Q: What surface does this nanobody cover on its target, a DUF1805 domain-containing protein from Candidatus Altarchaeota?

Target: MEISKIGNSLGIKIDVGNANLLLIKADKGFIMCGYLDVETAEKLNDAACIVRGVKNFDDMLNAKIVKTTTKAKELGIKDGMSGKDALEILEK

Starting binder: QLQLVESGGGLVQAGGSLRLSCTASGSVFVQGWFRQGPGKEREFVAVILVFNGGTYYVDSVKGRFTISRDNAKNTLYLQMNSLKSEDTAVYYCAAVHADENYYEYWGKGTRVTVSS

Here is the predicted structure of the unmutated complex.
Amino acid sequence: MEISKIGNSLGIKIDVGNANLLLIKADKGFIMCGYLDVETAEKLNDAACIVRGVKNFDDMLNAKIVKTTTKAKELGIKDGMSGKDALEILEK
Amino acid sequence: QLQLVESGGGLVQAGGSLRLSCTASGSVFVQGWFRQGPGKEREFVAVILVFNGGTYYVDSVKGRFTISRDNAKNTLYLQMNSLKSEDTAVYYCAAVHADENYYEYWGKGTRVTVSS
């Protein structure tokens, strides 16, 4: 398990064999890789957004958001937004 | 500052079951199990994202191990079924504290021995 500071947020990376579990946890919510289940985040009323095809935290920040929870949309996060721009919203 | 106390290890025959426990002294965002077999590097077993309840497993334990958590007791569990000799290891509880210190914390480990 690797822990990193990503901006003002917590980056968590776990090598789970043939992939990396990647998460950036901010004050208002989090960005997660496509390995993680967005439907669970929606049921828990989390502000969460999904990026795909990422291998590290830099990839996550440069990727485009492909799915969002209802709570994330309420904060102004939209599909197609960069991970970096979404993170700035989640850190406010 | 975060303390993690594991228990539940022991000797079990192949095909048997054990349940490991890990109690945390403070709030955690992420908590999980890692293991180190004889002559091997420490490897990931399972993790729970405490803030949302999501669970994830290494492929070799899927369908046999279940990670869960009692949030009221601040205690992590690992139910290990259909144990194999390859599961013999020291099992470590690990956690990320809920504050801004960005530290990972580790328990002292509990030994699991699976005999054939």

A: It covers a largely hydrophobic face of strands and loops, including target Met1, Ile3, Leu10, Ile12, Ile14, Leu21, Leu23 and Leu36, with Lys5, Lys25 and Asp46 adding charge. Numbering runs sequentially along each chain and follows no antibody scheme. All structures and effects on binding here are computed judgments of a modelled interface, not measurements.

Q: The first trial mutates binder leucine 49 to glycine, asparagine 52 to glycine, tyrosine 56 to lysine and tyrosine 102 to proline. What happens?

A: On the target, position 49 touches Leu23 and Leu36, 52 touches Leu44, and 56 touches Leu21 and Leu36. Binder Tyr102 lies against target Lys5, Ser9 and Leu10 and hydrogen-bonds to the Asn8 backbone. The modelled interface deteriorates sharply, leaving no reliable placement. Lost hydrophobic packing may explain it, but no single mutation can be blamed.

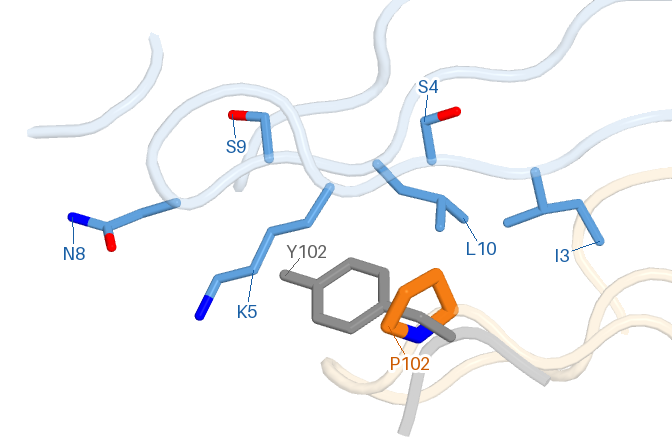
Tyrosine 102 to proline near target Lys5, Asn8 and Leu10, with the old side chain gray, the new orange and target residues blue. Each close-up shows one of several predicted models, with close polar atoms joined by dashes; the description keeps to bonds found in a majority of the models.

Q: What about tyrosine 102 to proline alone?

A: Replacing that ring along target Lys5, Asn8, Ser9 and Leu10 leaves predicted binding about the same. Proline touches only Leu10, so the other contacts seem dispensable here. The starting design remains the running best.

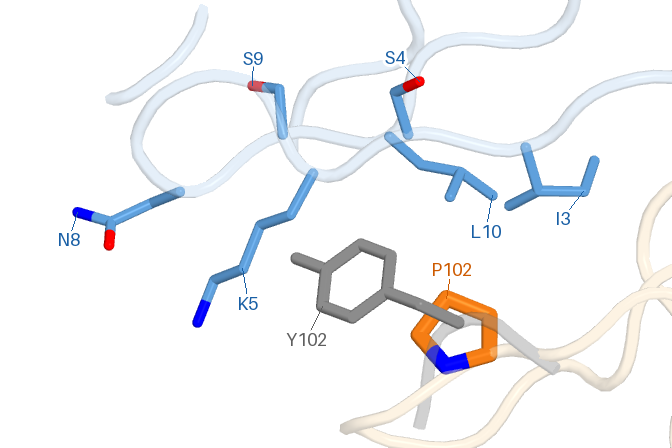
Tyrosine 102 to proline beside target Asn8, Ser9 and Leu10.

Q: And leucine 49 to phenylalanine, glycine 53 to alanine, tyrosine 56 to arginine and valine 96 to glutamate?

A: Binder Leu49 and Tyr56 cover target Leu21, Leu23 and Leu36, Gly53 has no steady partner, and Val96 meets target Met1 and Ile3. The set is expected to hurt greatly. No dependable pose emerges, perhaps because charges now face hydrophobic patches.

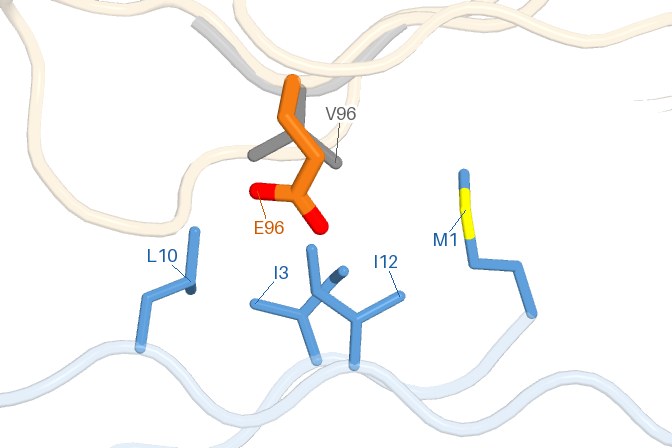
Valine 96 to glutamate, overlaid on the earlier pose, near target Met1 and Ile3.

Q: How does valine 96 to tryptophan fare?

A: Swapping the valine that rests on target Met1 and Ile3 is computed to be unfavorable. The binder's position becomes uncertain, suggesting that the large indole ring does not fit.

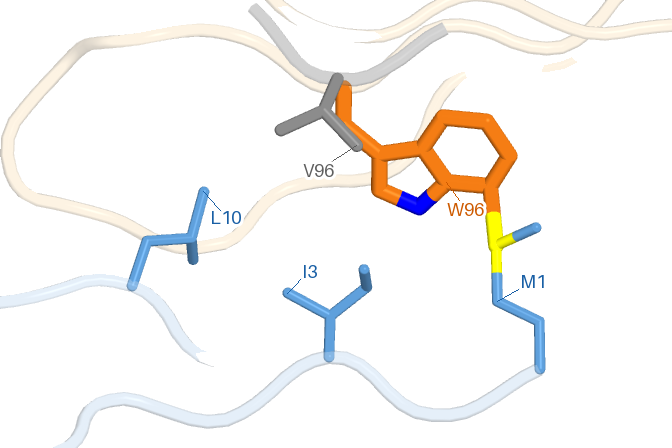
Valine 96 to tryptophan beside target Met1, Ile3 and Leu10.

Q: What does phenylalanine 29 to leucine do?

A: The phenylalanine only grazes target Leu10 and Lys25. The modelled interface improves, making this the running best. Leucine still brushes Leu10, while binder Glu104 gains contact with target Met1. A smaller side chain may let the binder settle differently.

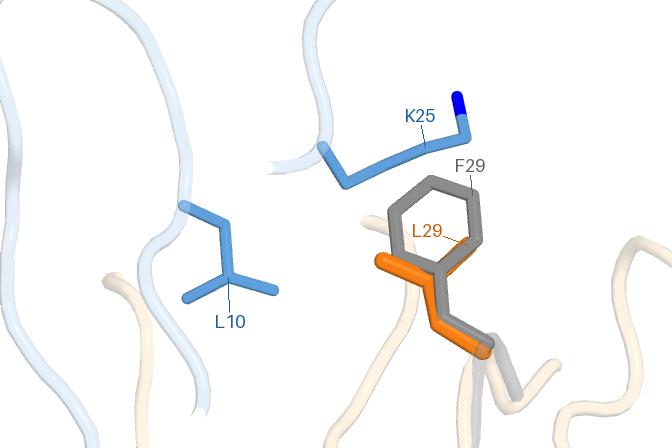
Phenylalanine 29 to leucine near target Leu10 and Lys25.

Q: And valine 96 to methionine?

A: Valine sits against target Met1 and Ile3, and the mutation is predicted to weaken binding. Methionine keeps both partners, so the contacts offer no explanation. Taken with tryptophan, it suggests a preference for a compact side chain.

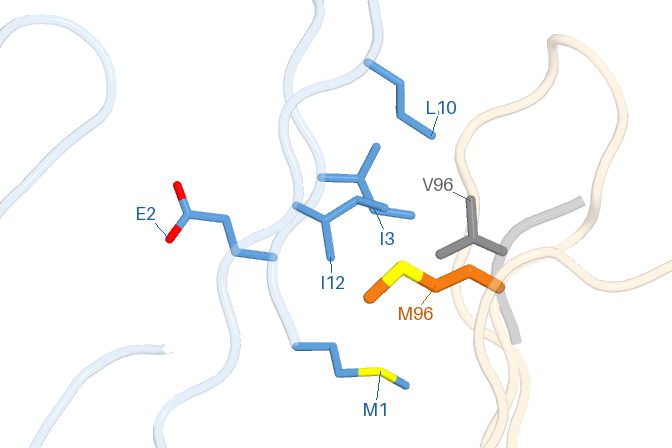
Valine 96 to methionine beside target Met1, Ile3 and Leu10.

Q: What follows from glutamine 31 to methionine, glycine 54 to alanine, histidine 97 to threonine and tyrosine 103 to glutamate?

A: None of the old residues touches the target steadily. Together the mutations are expected to help, and all enter the running best. Of the new residues, only Ala54 reaches the target, skimming Leu44. Binder Val96 gains target Leu10 and binder Glu104 gains target Ile3, while binder Tyr102 loses target Lys5. The benefit may be indirect and cannot be assigned to one mutation.

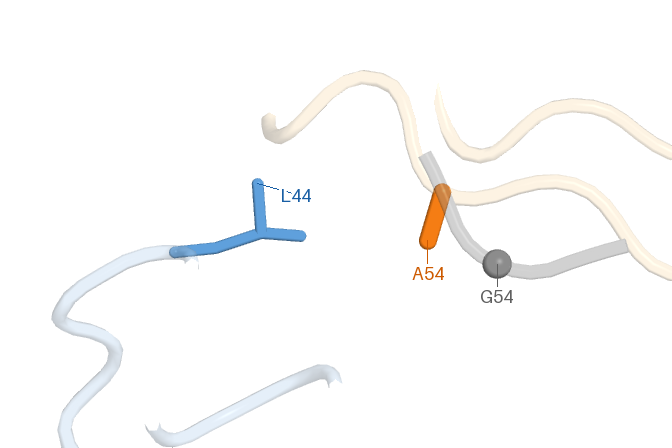
Glycine 54 to alanine near target Leu44.

Q: What about tyrosine 56 to histidine, valine 96 to tryptophan, tyrosine 102 to methionine and glutamate 104 to isoleucine?

A: On the target, position 56 covers Leu21 and Leu36, 102 spans Asn8 to Leu10, and 96 and 104 share Met1 and Ile3, with 96 also reaching Leu10. The combination is computed to be highly unfavorable and yields no trustworthy pose. Tryptophan 96, already unfavorable alone, plausibly contributes.

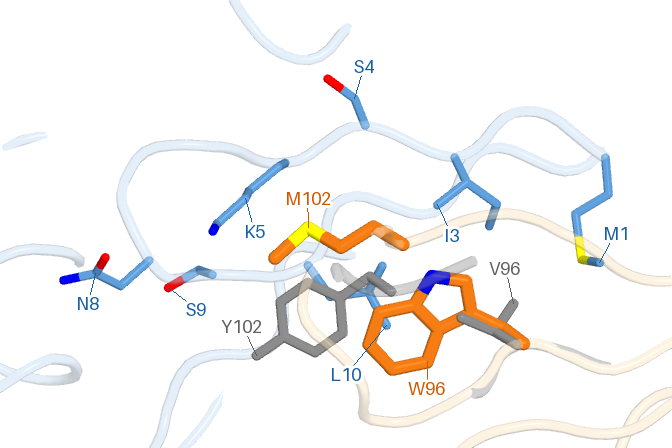
Tyrosine 102 to methionine and valine 96 to tryptophan, overlaid on the earlier pose, near target Met1, Ile3 and Leu10.

Q: And valine 30 to phenylalanine?

A: Valine contacts target Ile12. The modelled interface deteriorates. Phenylalanine reaches target Met1 and Ile14 as well, but binder Val96 loses Met1. The ring may crowd its neighbors, so extra contacts need not mean a better fit.

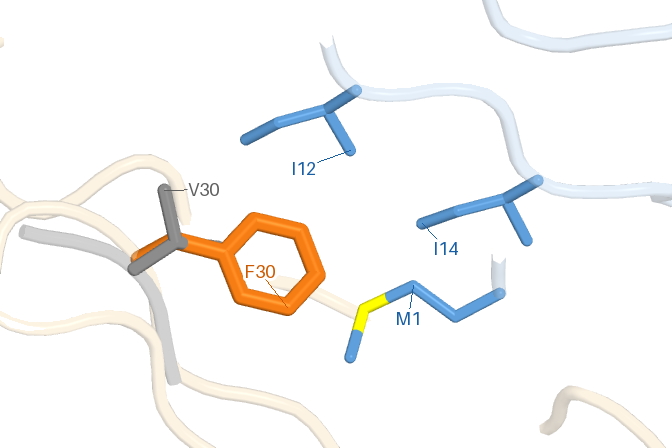
Valine 30 to phenylalanine among target Met1, Ile12 and Ile14.

Q: How does tyrosine 102 to leucine compare with the running best?

A: Tyrosine touches target Ser9 and Leu10 and hydrogen-bonds to the Asn8 backbone. The mutation is predicted to weaken binding greatly. Leucine contacts target Lys5 and Leu10 without that bond. Yet proline lost the bond at no evident cost in the starting design, so side-chain shape or the intervening mutations may matter more.

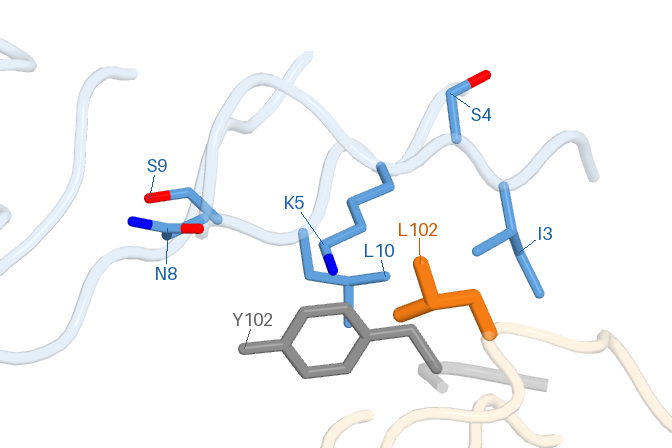
Tyrosine 102 to leucine beside target Lys5, Asn8 and Leu10.

Q: What about phenylalanine 51 to glutamate, tyrosine 56 to methionine, alanine 94 to tryptophan and tyrosine 102 to threonine?

A: On the target, position 51 meets Leu23, Lys25 and Phe30, 56 covers Leu21 and Leu36, 94 grazes Met1, and 102 spans Asn8 to Leu10. This trial is expected to hurt. Glutamate keeps Phe30 and forms a salt bridge with Lys25. Methionine meets target Val16, Leu21 and Tyr35, tryptophan meets Met1 and Ile14, and threonine meets Ile3 and Leu10. The pose shifts, however, and contacts lost by binder Val30, Phe44 and Asn52 may outweigh the gains.

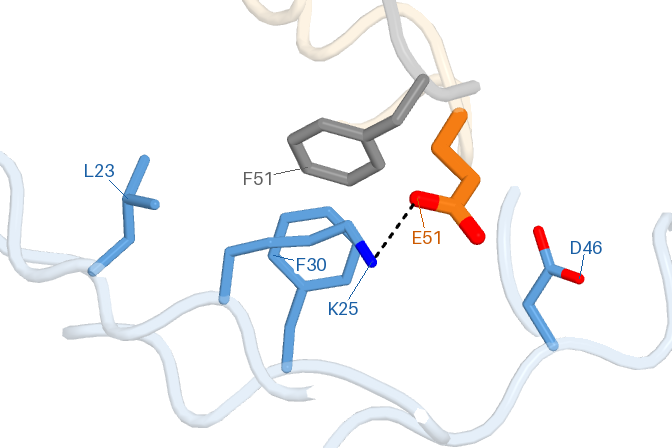
Phenylalanine 51 to glutamate near target Leu23, Lys25 and Phe30.

Q: And leucine 49 to tyrosine?

A: Leucine rests against target Leu23. The modelled interface deteriorates markedly. Tyrosine keeps Leu23 and reaches target Ile12, which binder Val30 loses. Binder Val96 also loses target Leu10, and binder Tyr102 its backbone hydrogen bond. The larger ring probably disturbs the surrounding fit.

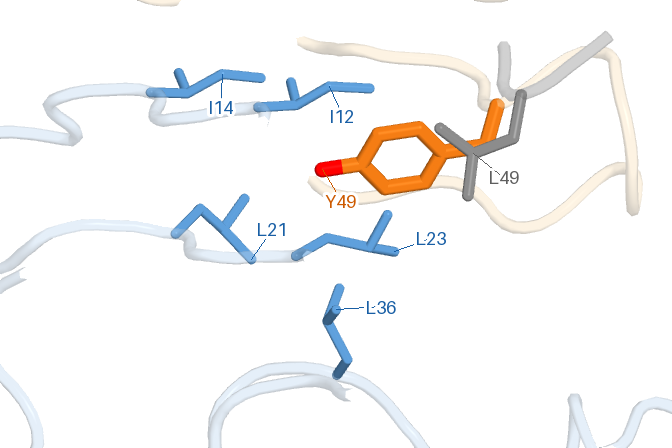
Leucine 49 to tyrosine near target Ile12 and Leu23.

Q: What happens with phenylalanine 51 to aspartate, asparagine 52 to histidine, tyrosine 56 to tryptophan and glutamate 100 to threonine?

A: On the target, position 51 covers Leu23, Lys25 and Phe30, 52 touches Leu44 and hydrogen-bonds to Asp46, 56 covers Leu21 and Leu36, and 100 brushes Lys5. The set is computed to be strongly unfavorable. Histidine keeps the Asp46 bond and tryptophan meets target Leu23, Phe30, Met32 and Leu36, but aspartate and threonine find no steady partners. Losing the ring at 51 is a plausible cause, though it is not isolated.

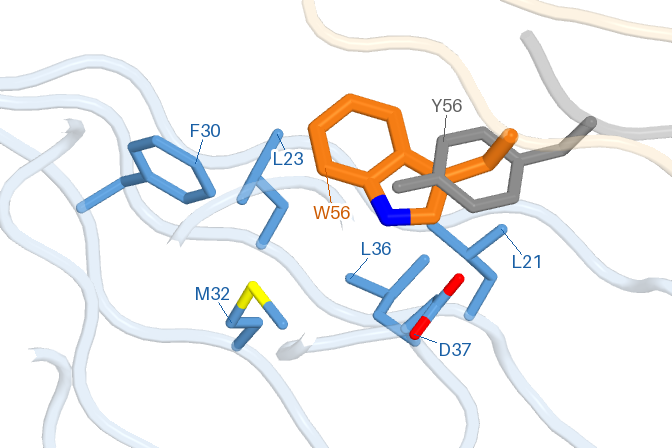
Tyrosine 56 to tryptophan near target Leu23, Phe30, Met32 and Leu36.

Q: And tyrosine 56 to glycine?

A: Removing the ring from target Leu21 and Leu36 is predicted to weaken binding severely. Glycine scarcely reaches either. Binder Val30 loses target Ile12, and binder Asn52 loses target Leu44 and its Asp46 bond, suggesting that the tyrosine steadies the wider interface.

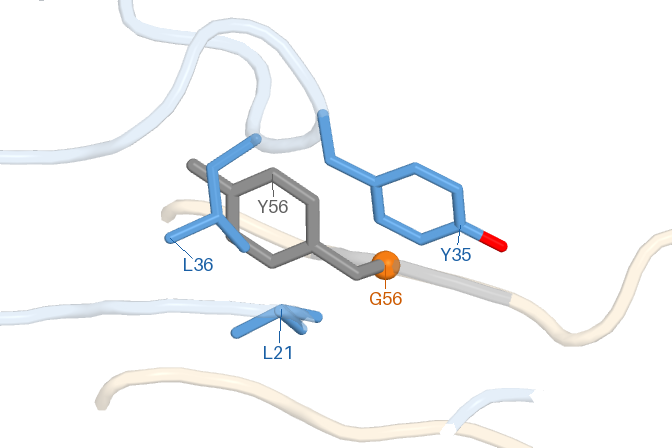
Tyrosine 56 to glycine, with the old binder overlaid on the new pose, near target Leu21, Tyr35 and Leu36.

Q: What does glutamate 104 to leucine do?

A: Glutamate lies against target Met1 and Ile3. The mutation is predicted to strengthen binding and joins the running best. Leucine keeps both partners, although binder Val96 loses Met1. A hydrocarbon side chain likely suits these nonpolar residues better than a carboxylate, which is costly to shield from water.

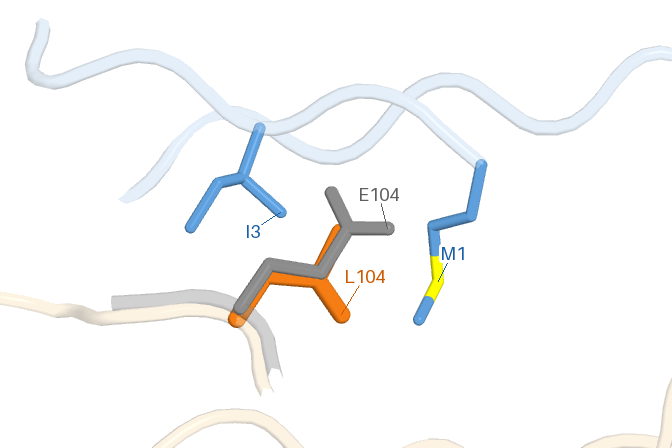
Glutamate 104 to leucine beside target Met1 and Ile3.

Q: What about returning leucine 29 to phenylalanine?

A: Leucine makes only glancing contact with target Leu10. The reversal is expected to hurt. Phenylalanine touches Leu10 just as lightly, while binder Tyr102 loses target Ser9, again suggesting that position 29 acts indirectly.

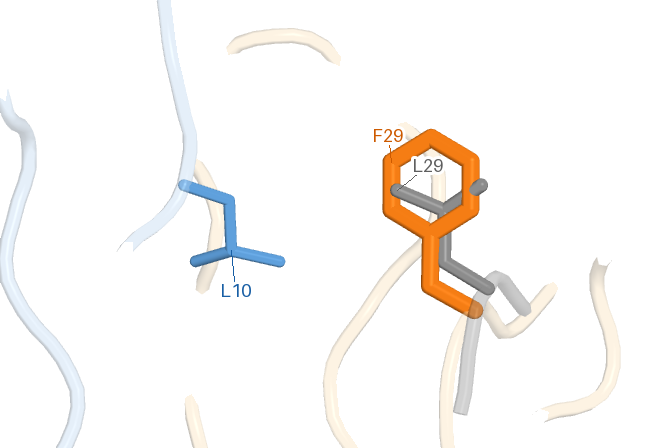
Leucine 29 to phenylalanine near target Leu10.

Q: And methionine 31 to glutamine, threonine 97 to lysine, asparagine 101 to aspartate and leucine 104 to glutamate?

A: Of these, only Leu104 has steady partners, target Met1 and Ile3. The modelled interface deteriorates. Glutamate retains just Met1 and the other three still lack steady contact, though binder Tyr102 regains target Lys5. Reversing 104 probably contributes, given its effect alone.

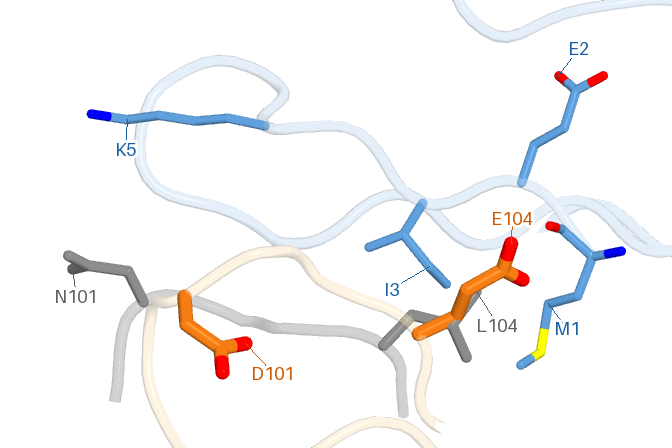
Leucine 104 to glutamate and asparagine 101 to aspartate near target Met1, Ile3 and Lys5.

Q: How about asparagine 101 to aspartate alone?

A: Asparagine has no lasting target contact, and the mutation is computed to be roughly neutral. Aspartate has none either, which suggests that the previous loss came from the other mutations. The running best keeps asparagine.

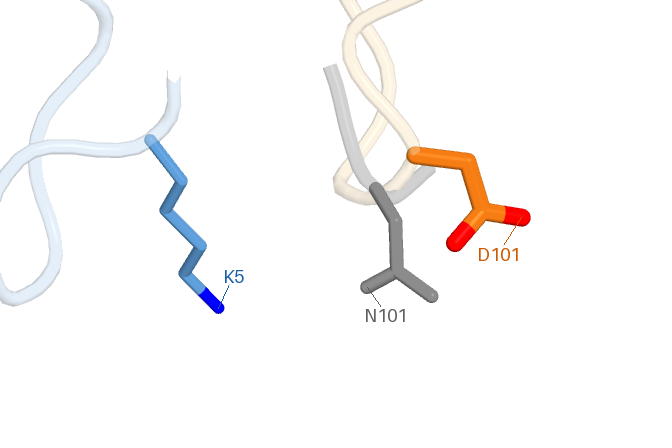
Asparagine 101 to aspartate near target Lys5.

Q: And valine 47 to glutamate?

A: Valine sits against target Ile14. The mutation is expected to hurt badly, and the binder can no longer be placed with confidence. Burying a charge against isoleucine is the likely problem.

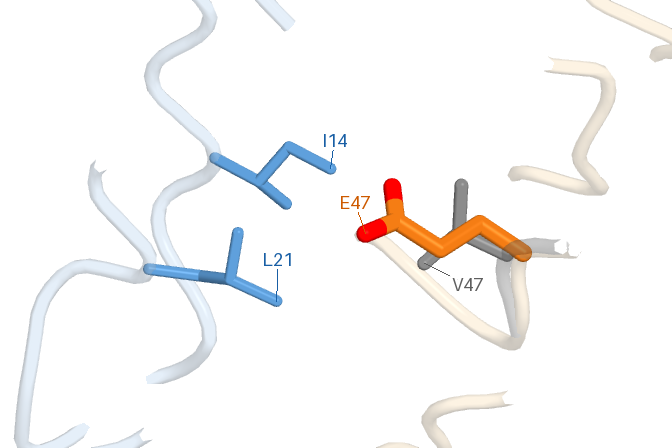
Valine 47 to glutamate, overlaid on the earlier pose, near target Ile14 and Leu21.

Q: Which design is best overall?

A: It carries phenylalanine 29 to leucine, glutamine 31 to methionine, glycine 54 to alanine, histidine 97 to threonine, tyrosine 103 to glutamate and glutamate 104 to leucine. Its modelled interface is far better than the starting one and is predicted with moderate confidence.

Final binder: QLQLVESGGGLVQAGGSLRLSCTASGSVLVMGWFRQGPGKEREFVAVILVFNGATYYVDSVKGRFTISRDNAKNTLYLQMNSLKSEDTAVYYCAAVTADENYELYWGKGTRVTVSS

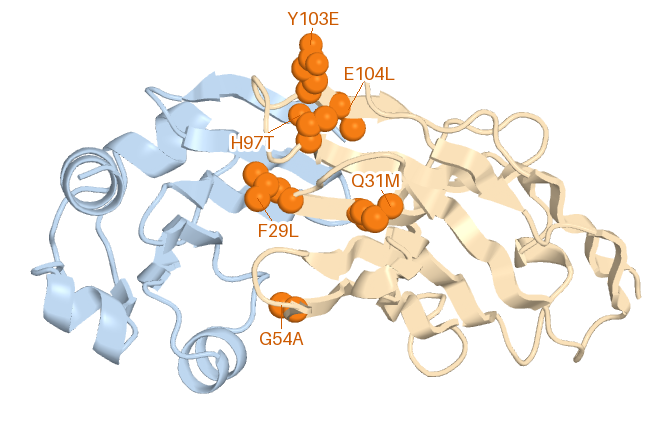
The whole final complex, with the target pale blue, the binder pale orange and side chains that differ from the start as orange spheres.

Q: What does this target want from a binder?

A: The predictions favor hydrophobic coverage with side chains of matched size. Aromatic binder residues suit the leucine-rich patch: Tyr56 on target Leu21 and Leu36, and Phe51, never mutated alone, on target Leu23, Lys25 and Phe30. Beside them, binder Leu49 meets target Leu23, and polar Asn52 hydrogen-bonds to target Asp46.

Compact valines are favored at binder position 30 on target Ile12, at 47 on Ile14, and at 96 on Ile3 and Leu10. Binder Phe34 and Phe44, both unvaried, also cover Ile14. Leucine is preferred to glutamate at 104, facing target Met1 and Ile3, and to phenylalanine at 29.

The predictions argue against extra bulk at 30, 49 or 96, a negative charge at 47 or 104, removal of the ring at 56, and leucine at 102. They tend to disfavor new contacts that come at the expense of the neighbors' fit.